# Fitting a nanobody to a DUF1364 protein

The surface covered by this nanobody was a long loop and the helices beside it, a mix of charged, polar and hydrophobic side chains on a DUF1364 domain-containing protein from Pseudomonadota. All structures and effects described here are predictions from a structural model, plausible but unverified.

Target sequence: MAKIVCKKARNSARGEDCTFNILEVCNFNSETTVLCHLPDGAKGMGMKSCDLTSAAYGCSSCHDVVDGRVYDDKYQEHSEWYMRRAQTRTLRRMIVIGVVKFG

Starting nanobody: DVQLVESGGGLVQPGGSLRLSCAASGFTFSTYSFGWFRQAPGKEREFIGSITSSGGRTFYAVSEKGRFTISRDNSKNTLYLQMNSLRPEDTAVYYCAAKNPEADRFTSYWGQGTLVTVSS

This is the structural model for those sequences.
């Protein structure tokens, strides 16, 4: 399966709101936002870099938790919910700002 | 109705101090994280810092390290920004914003701003 990688999408992240908003973790600093890799279905398919279909805008604090560098019990307990929410919010935002278009 | 009202802005000399307040109503204050932002004329809005809903963690922009302190008083539904060692480049309209990480949709509420002018 071909990886869907978009440099425009990756470069669009700085300045955008975090879409994870993990309770007591999110710093709400849009200057730190990057396109975060989601450990979903793409992880087991040999994909190493961020695929647009499994990515989300995340602030530096939320990114650390999602990547497992920092432990957070609420995220661990509800990780699928946070990831699905972030993925959906990110796609909607990308359509609004023109990173993703449908004809 | 959600309302955020900033106050405490005004004219201050360089090197001075000022404490801004943000009074919140229309929602459960203790469930929200808050941020302080500013916007100088002709510039983009700039993040200053944020505080978690419990008040247990604060985050600051690198440029503001050591001069500004964010605090909150959940019993008064009020957010504070203590600004010390003020400089002319701190002149801006200062805004507070509320974010509810548990909302079904991502939503930010913004105040109308309070003007801080740092001039001799």

Numbering is sequential along each chain, with no antibody scheme. At the start, the binder's CDR2 loop met target Glu24 and Asn27, its framework lay against Phe28, and CDR3 reached from Asp17 to the helix bearing Arg85 and Arg89. Each design was made from, and compared with, the best so far: the incumbent.

## 1. A103Y

Binder Ala103, in CDR3, hydrogen-bonded through its backbone to target Arg85 and Arg89. With tyrosine there, predicted affinity fell sharply. The model found no reliable pose, perhaps because the ring could not fit so near the helix.

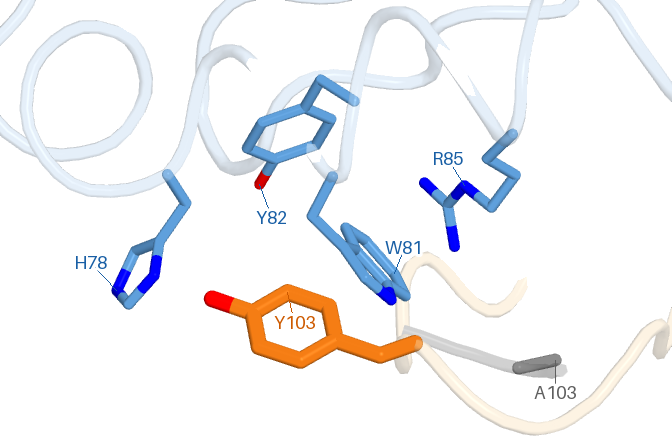
A103Y laid onto the earlier pose, with the old side chain gray, the new one orange, and target residues including Trp81, Tyr82 and Arg85 blue. Each close-up shows one of several predicted models, with close polar atoms joined by dashes; the text counts only contacts that most of the models share.

## 2. D104K

Next along CDR3, Asp104 only grazed target Arg89. The lysine design came out far behind in the prediction. Its placement was uncertain, but a positive charge would plausibly be repelled by the target's nearby arginines.

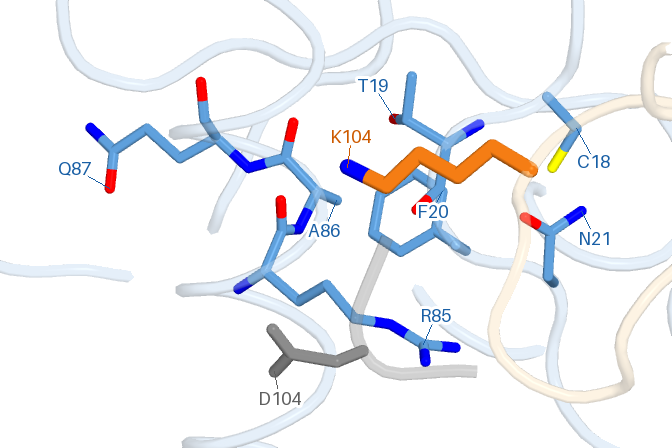
D104K overlaid on the earlier pose, near target Thr19, Asn21 and Arg85.

## 3. T52K

In CDR2, Thr52 rested against target Glu24 and hydrogen-bonded to it. Lysine made the nanobody much less likely to bind, by the model, and no convincing complex emerged. Although opposite charges attract, lysine was probably too long to replace a short-range hydroxyl contact.

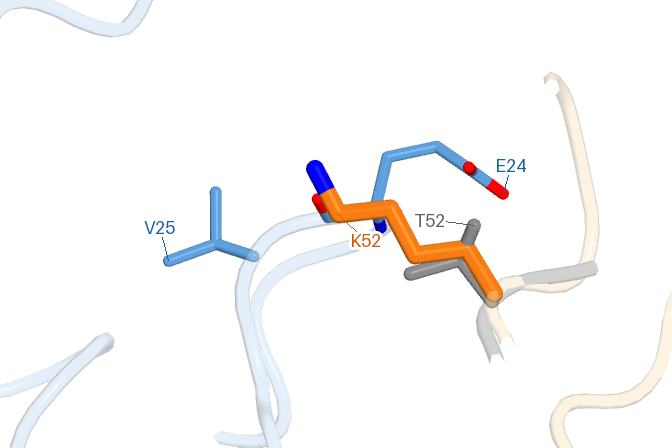
T52K placed on the earlier pose, beside target Glu24 and Val25.

## 4. F59S

Phe59, also in CDR2, lay against target Cys26 and Asn27. Mutation to serine was predicted to be very harmful. The binder had no dependable pose, suggesting that it needed the ring's broad surface.

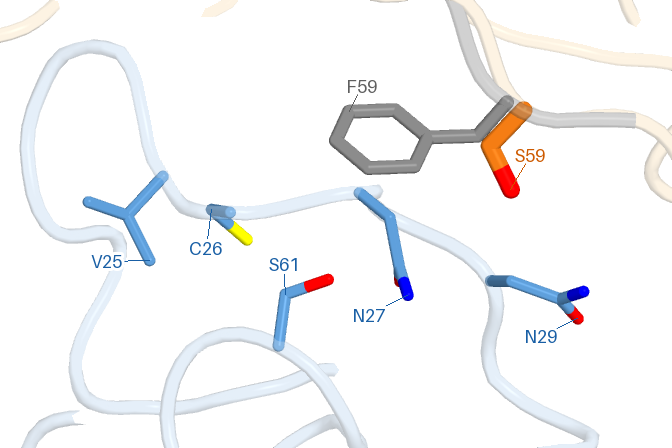
F59S with target Cys26, Asn27 and Asn29.

## 5. F59L

Leucine was the next replacement for binder Phe59 against target Cys26 and Asn27. Predicted affinity decreased steeply, and the model could not settle on a complex. Hydrophobicity alone seemed insufficient without the ring's size or flatness.

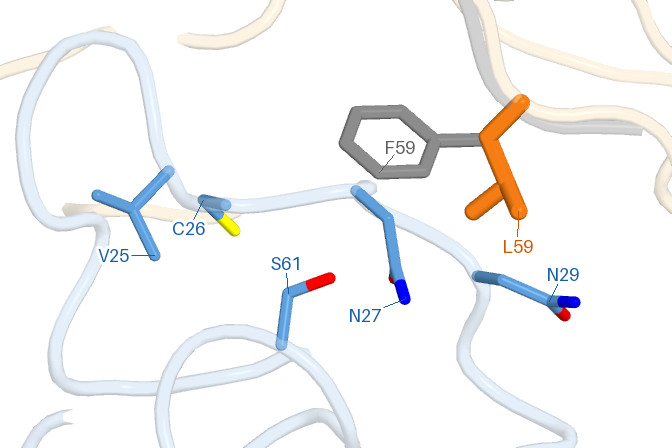
F59L superimposed on the earlier pose, near target Cys26, Asn27 and Asn29.

## 6. R105L

Arg105 of CDR3 brushed target Arg89. The leucine design came out ahead in the prediction and became the incumbent.

Leu105 made no consistent contact itself, but the interface shifted. Binder Phe37 and Ser50 met target Phe28 as Ser33 left it, binder Phe106 traded target Asp17 for Arg93, and binder Ala103 lost its bond to Arg85. Removing a positive charge near Arg89 may have eased repulsion.

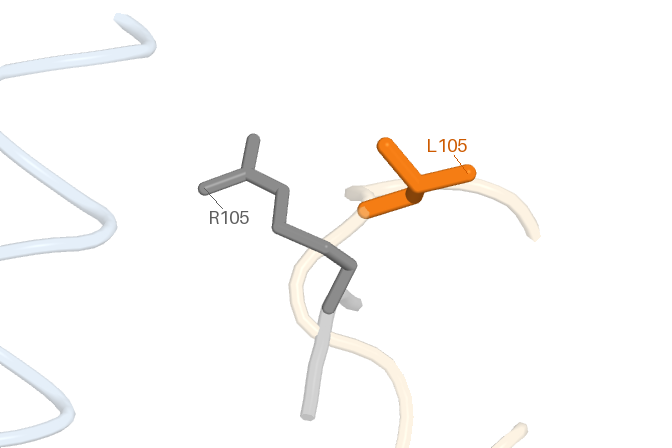
R105L with the old binder laid onto the new pose and no target residue close enough to draw.

## 7. S108T

Binder Ser108, late in CDR3, was just within reach of target Asp17 and Phe28. Predicted affinity rose with threonine, and the mutation was carried forward alongside R105L.

Thr108 hydrogen-bonded to Asp17 and packed against Phe28, so its hydroxyl and added methyl probably suited this mixed spot. Elsewhere, binder Lys99 met target Asn21, and the backbones of binder Phe47 and Ala103 bonded to target Glu31 and Arg85, respectively.

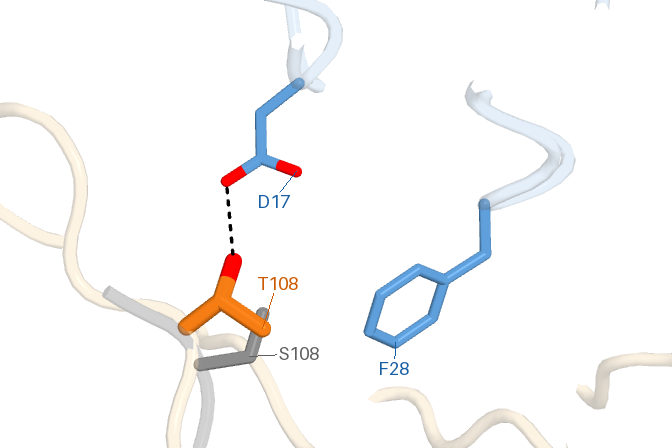
S108T with target Asp17 and Phe28.

## 8. F106K

In the incumbent, CDR3's Phe106 leaned on target Thr19 and Arg89. Lysine here was predicted to be harmful. It kept no lasting contact, likely because it gave up aromatic packing and brought positive charge toward an arginine-rich helix.

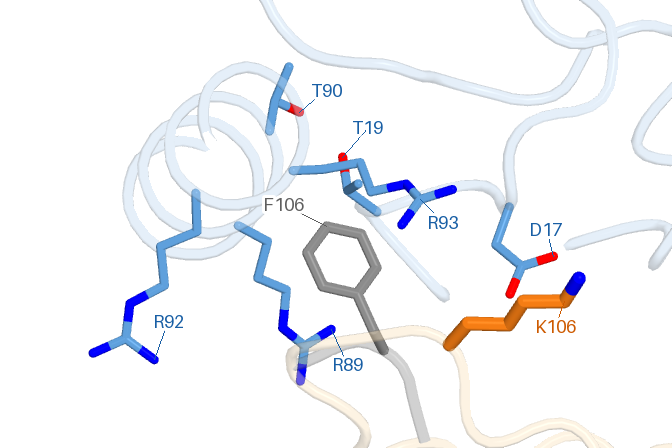
F106K among target Thr19, Arg89, Arg92 and Arg93.

## 9. F59N

Binder Phe59, still covering target Cys26 and Asn27, was changed to asparagine. This design finished far behind in the prediction, without a trustworthy pose. Like serine and leucine, the small amide apparently could not stand in for the ring.

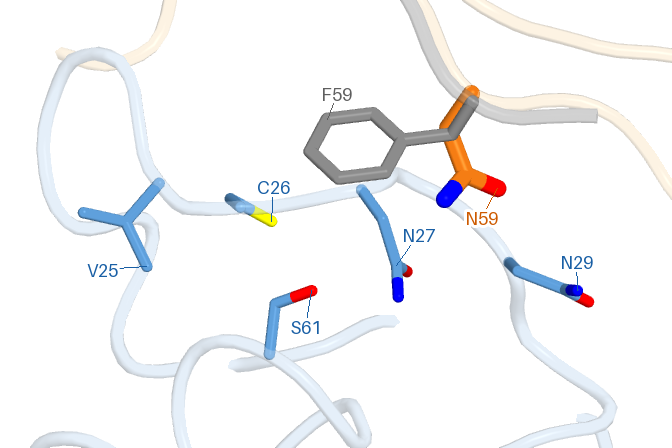
F59N beside target Cys26, Asn27 and Asn29.

## 10. T108F

Phenylalanine replaced binder Thr108, which bonded to target Asp17 and touched Phe28. A large fall in predicted affinity followed.

The ring still reached Phe28 but had no hydroxyl for Asp17. Binder Ala97 also left Phe28, and bonds to target Glu31 and Asn21 disappeared, though one formed to Arg89. Lost polarity and added bulk probably both mattered.

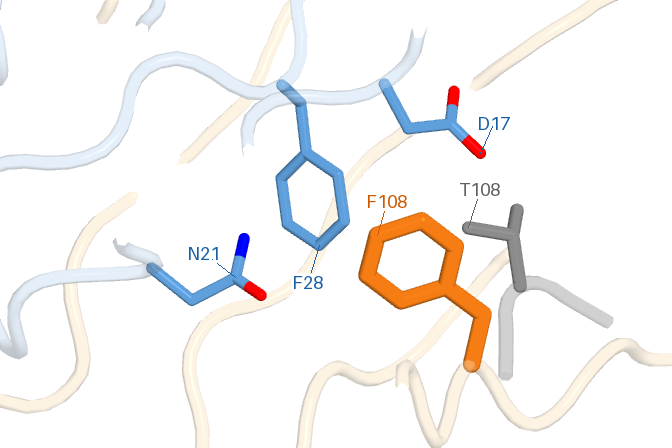
T108F with target Asp17, Asn21 and Phe28.

## 11. G35L

Gly35 in CDR1 made only glancing contact with target Phe28. By the model, the leucine design was less likely to bind.

Leu35 packed against Phe28, as did binder Ser33, but binder Phe37 lost that contact. Polar links to target Glu24 and Glu31 gave way to others with Asp17 and Arg89. Filling this space may have displaced a better arrangement.

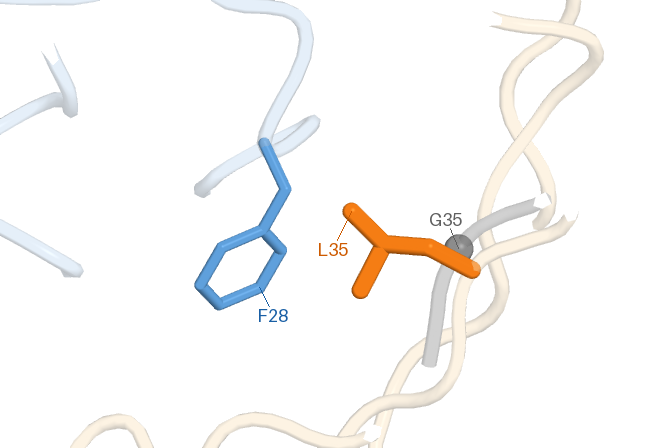
G35L next to target Phe28.

## 12. L105N

Binder Leu105 by now rested on target Arg89. Changing it to asparagine was predicted to be harmless but no help, so the incumbent stayed. Asn105 scarcely reached Arg89, which suggested that leucine's packing mattered less than the absence of arginine.

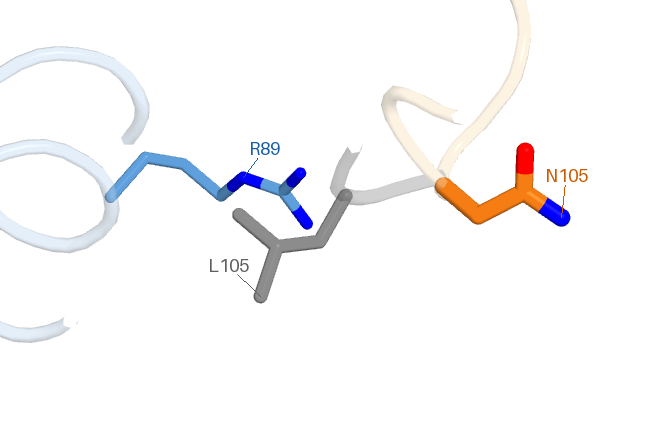
L105N near target Arg89, with the old binder laid onto the new pose.

## 13. K99I

Lys99 in CDR3 hydrogen-bonded to target Asn21 and lay along both Asn21 and Phe28. With isoleucine, predicted affinity decreased greatly.

Ile99 preserved the packing but not the bond, and binder Phe37 left Phe28, while other CDR3 residues gained contacts with target Asp17 and Arg89. Lysine's charged tip was probably important so near Asn21 and the acidic Asp17.

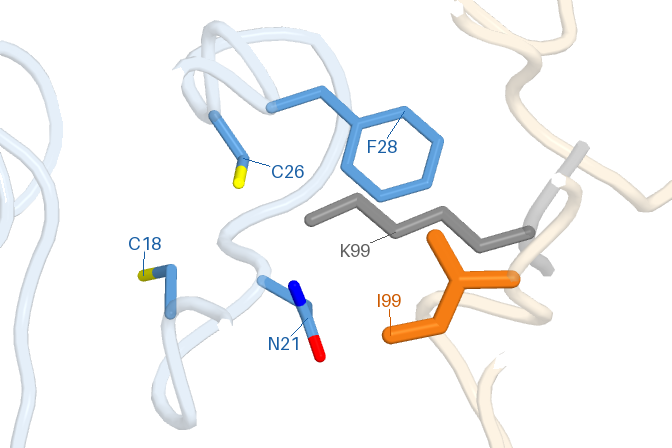
K99I with target Asn21, Cys26 and Phe28.

## 14. S33Y

CDR1's Ser33 skimmed target Phe28. The tyrosine design came out behind in the prediction.

Tyr33 packed against Phe28 and bonded to the backbone of target Glu24, and CDR3 gained contacts too. However, binder Phe37, Phe47 and Ala97 all lost Phe28, so the new ring seemingly disrupted better packing than it supplied.

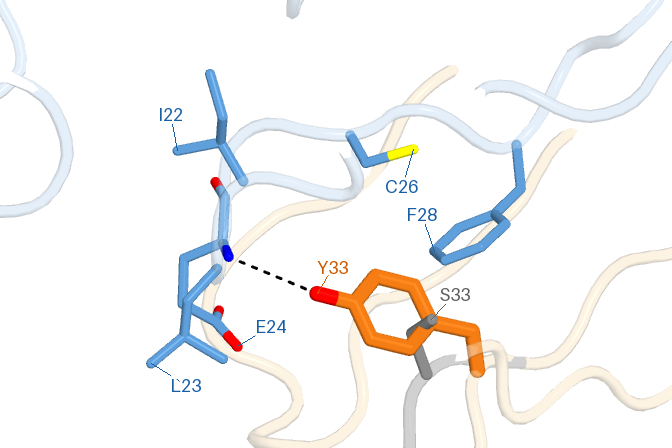
S33Y beside target Leu23, Glu24 and Phe28.

## 15. L105F

Binder Leu105, lying against target Arg89, was mutated to phenylalanine. Predicted affinity increased, making this design the incumbent.

Phe105 had no persistent contact with the target. Binder Pro101 gained packing against target Asn21, while binder Lys99 lost its hydrogen bond there. These contacts did not clearly explain the gain.

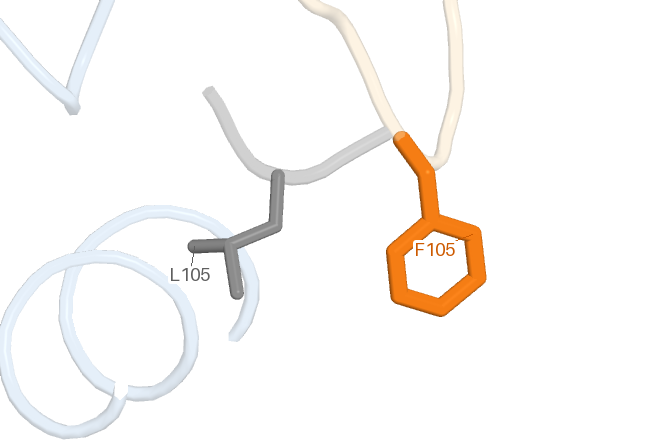
L105F with the old binder overlaid on the new pose and no target residue near enough to show.

## 16. F34V

Phe34 in CDR1 had only marginal contact with target Phe28. Valine was predicted to be very harmful, and the incumbent stood.

Val34 was just as peripheral, but backbone bonds from binder Ser53 to target Glu24 and from binder Asn100 to target Asn21 vanished. Binder Lys99 swapped packing on Asn21 for a hydrogen bond. Phe34 may have supported the binding loops from within the nanobody.

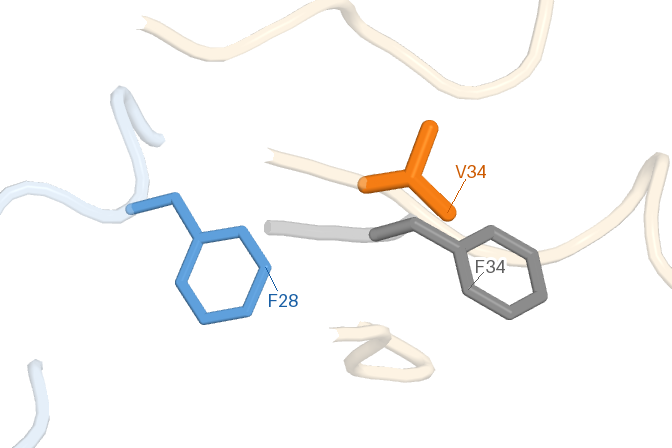
F34V with target Phe28.

## What this target wants from a binder

The best design carried L105F on top of the earlier retained mutations, for a net change of R105F/S108T. It came out far ahead of the start in the prediction, with moderate confidence in its modelled interface.

Final nanobody: DVQLVESGGGLVQPGGSLRLSCAASGFTFSTYSFGWFRQAPGKEREFIGSITSSGGRTFYAVSEKGRFTISRDNSKNTLYLQMNSLRPEDTAVYYCAAKNPEADFFTTYWGQGTLVTVSS

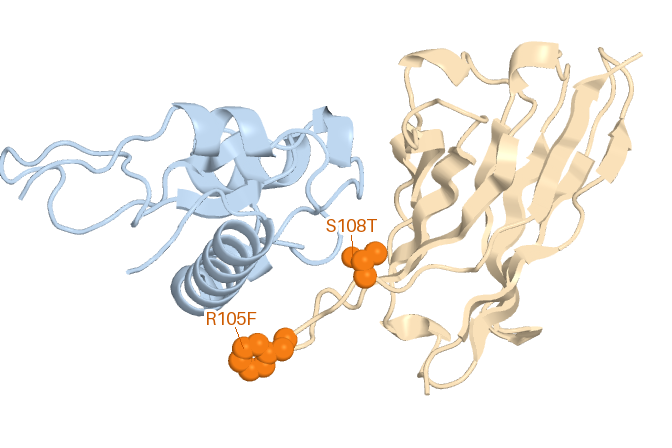
The final complex, with the target pale blue, the binder pale orange and the R105F/S108T side chains as orange spheres.

The predictions favored surrounding target Phe28 with binder Phe37, Phe47, Ser50, Ala97, Lys99 and Thr108, while keeping positions 33 and 35 small. Target Glu24 was held by the short hydroxyl residues Thr52, Ser53 and Ser54. Near target Asp17, the model preferred side chains that could both pack and make polar contacts: Lys99, which formed a salt bridge in the final complex, and Thr108.

Phenylalanine was favored at binder position 59 against target Asn27, at 106 against the helix, and at 34 and 105 despite little direct contact. Along that helix, the model also preferred the binder's small Ala103 and acidic Asp104, which ended up bonded to target Arg85 and Trp81, respectively.

The predictions argued against positive charge at binder positions 104 to 106, lysine at 52, and bulky residues that gain their own contact with target Phe28 at their neighbors' expense.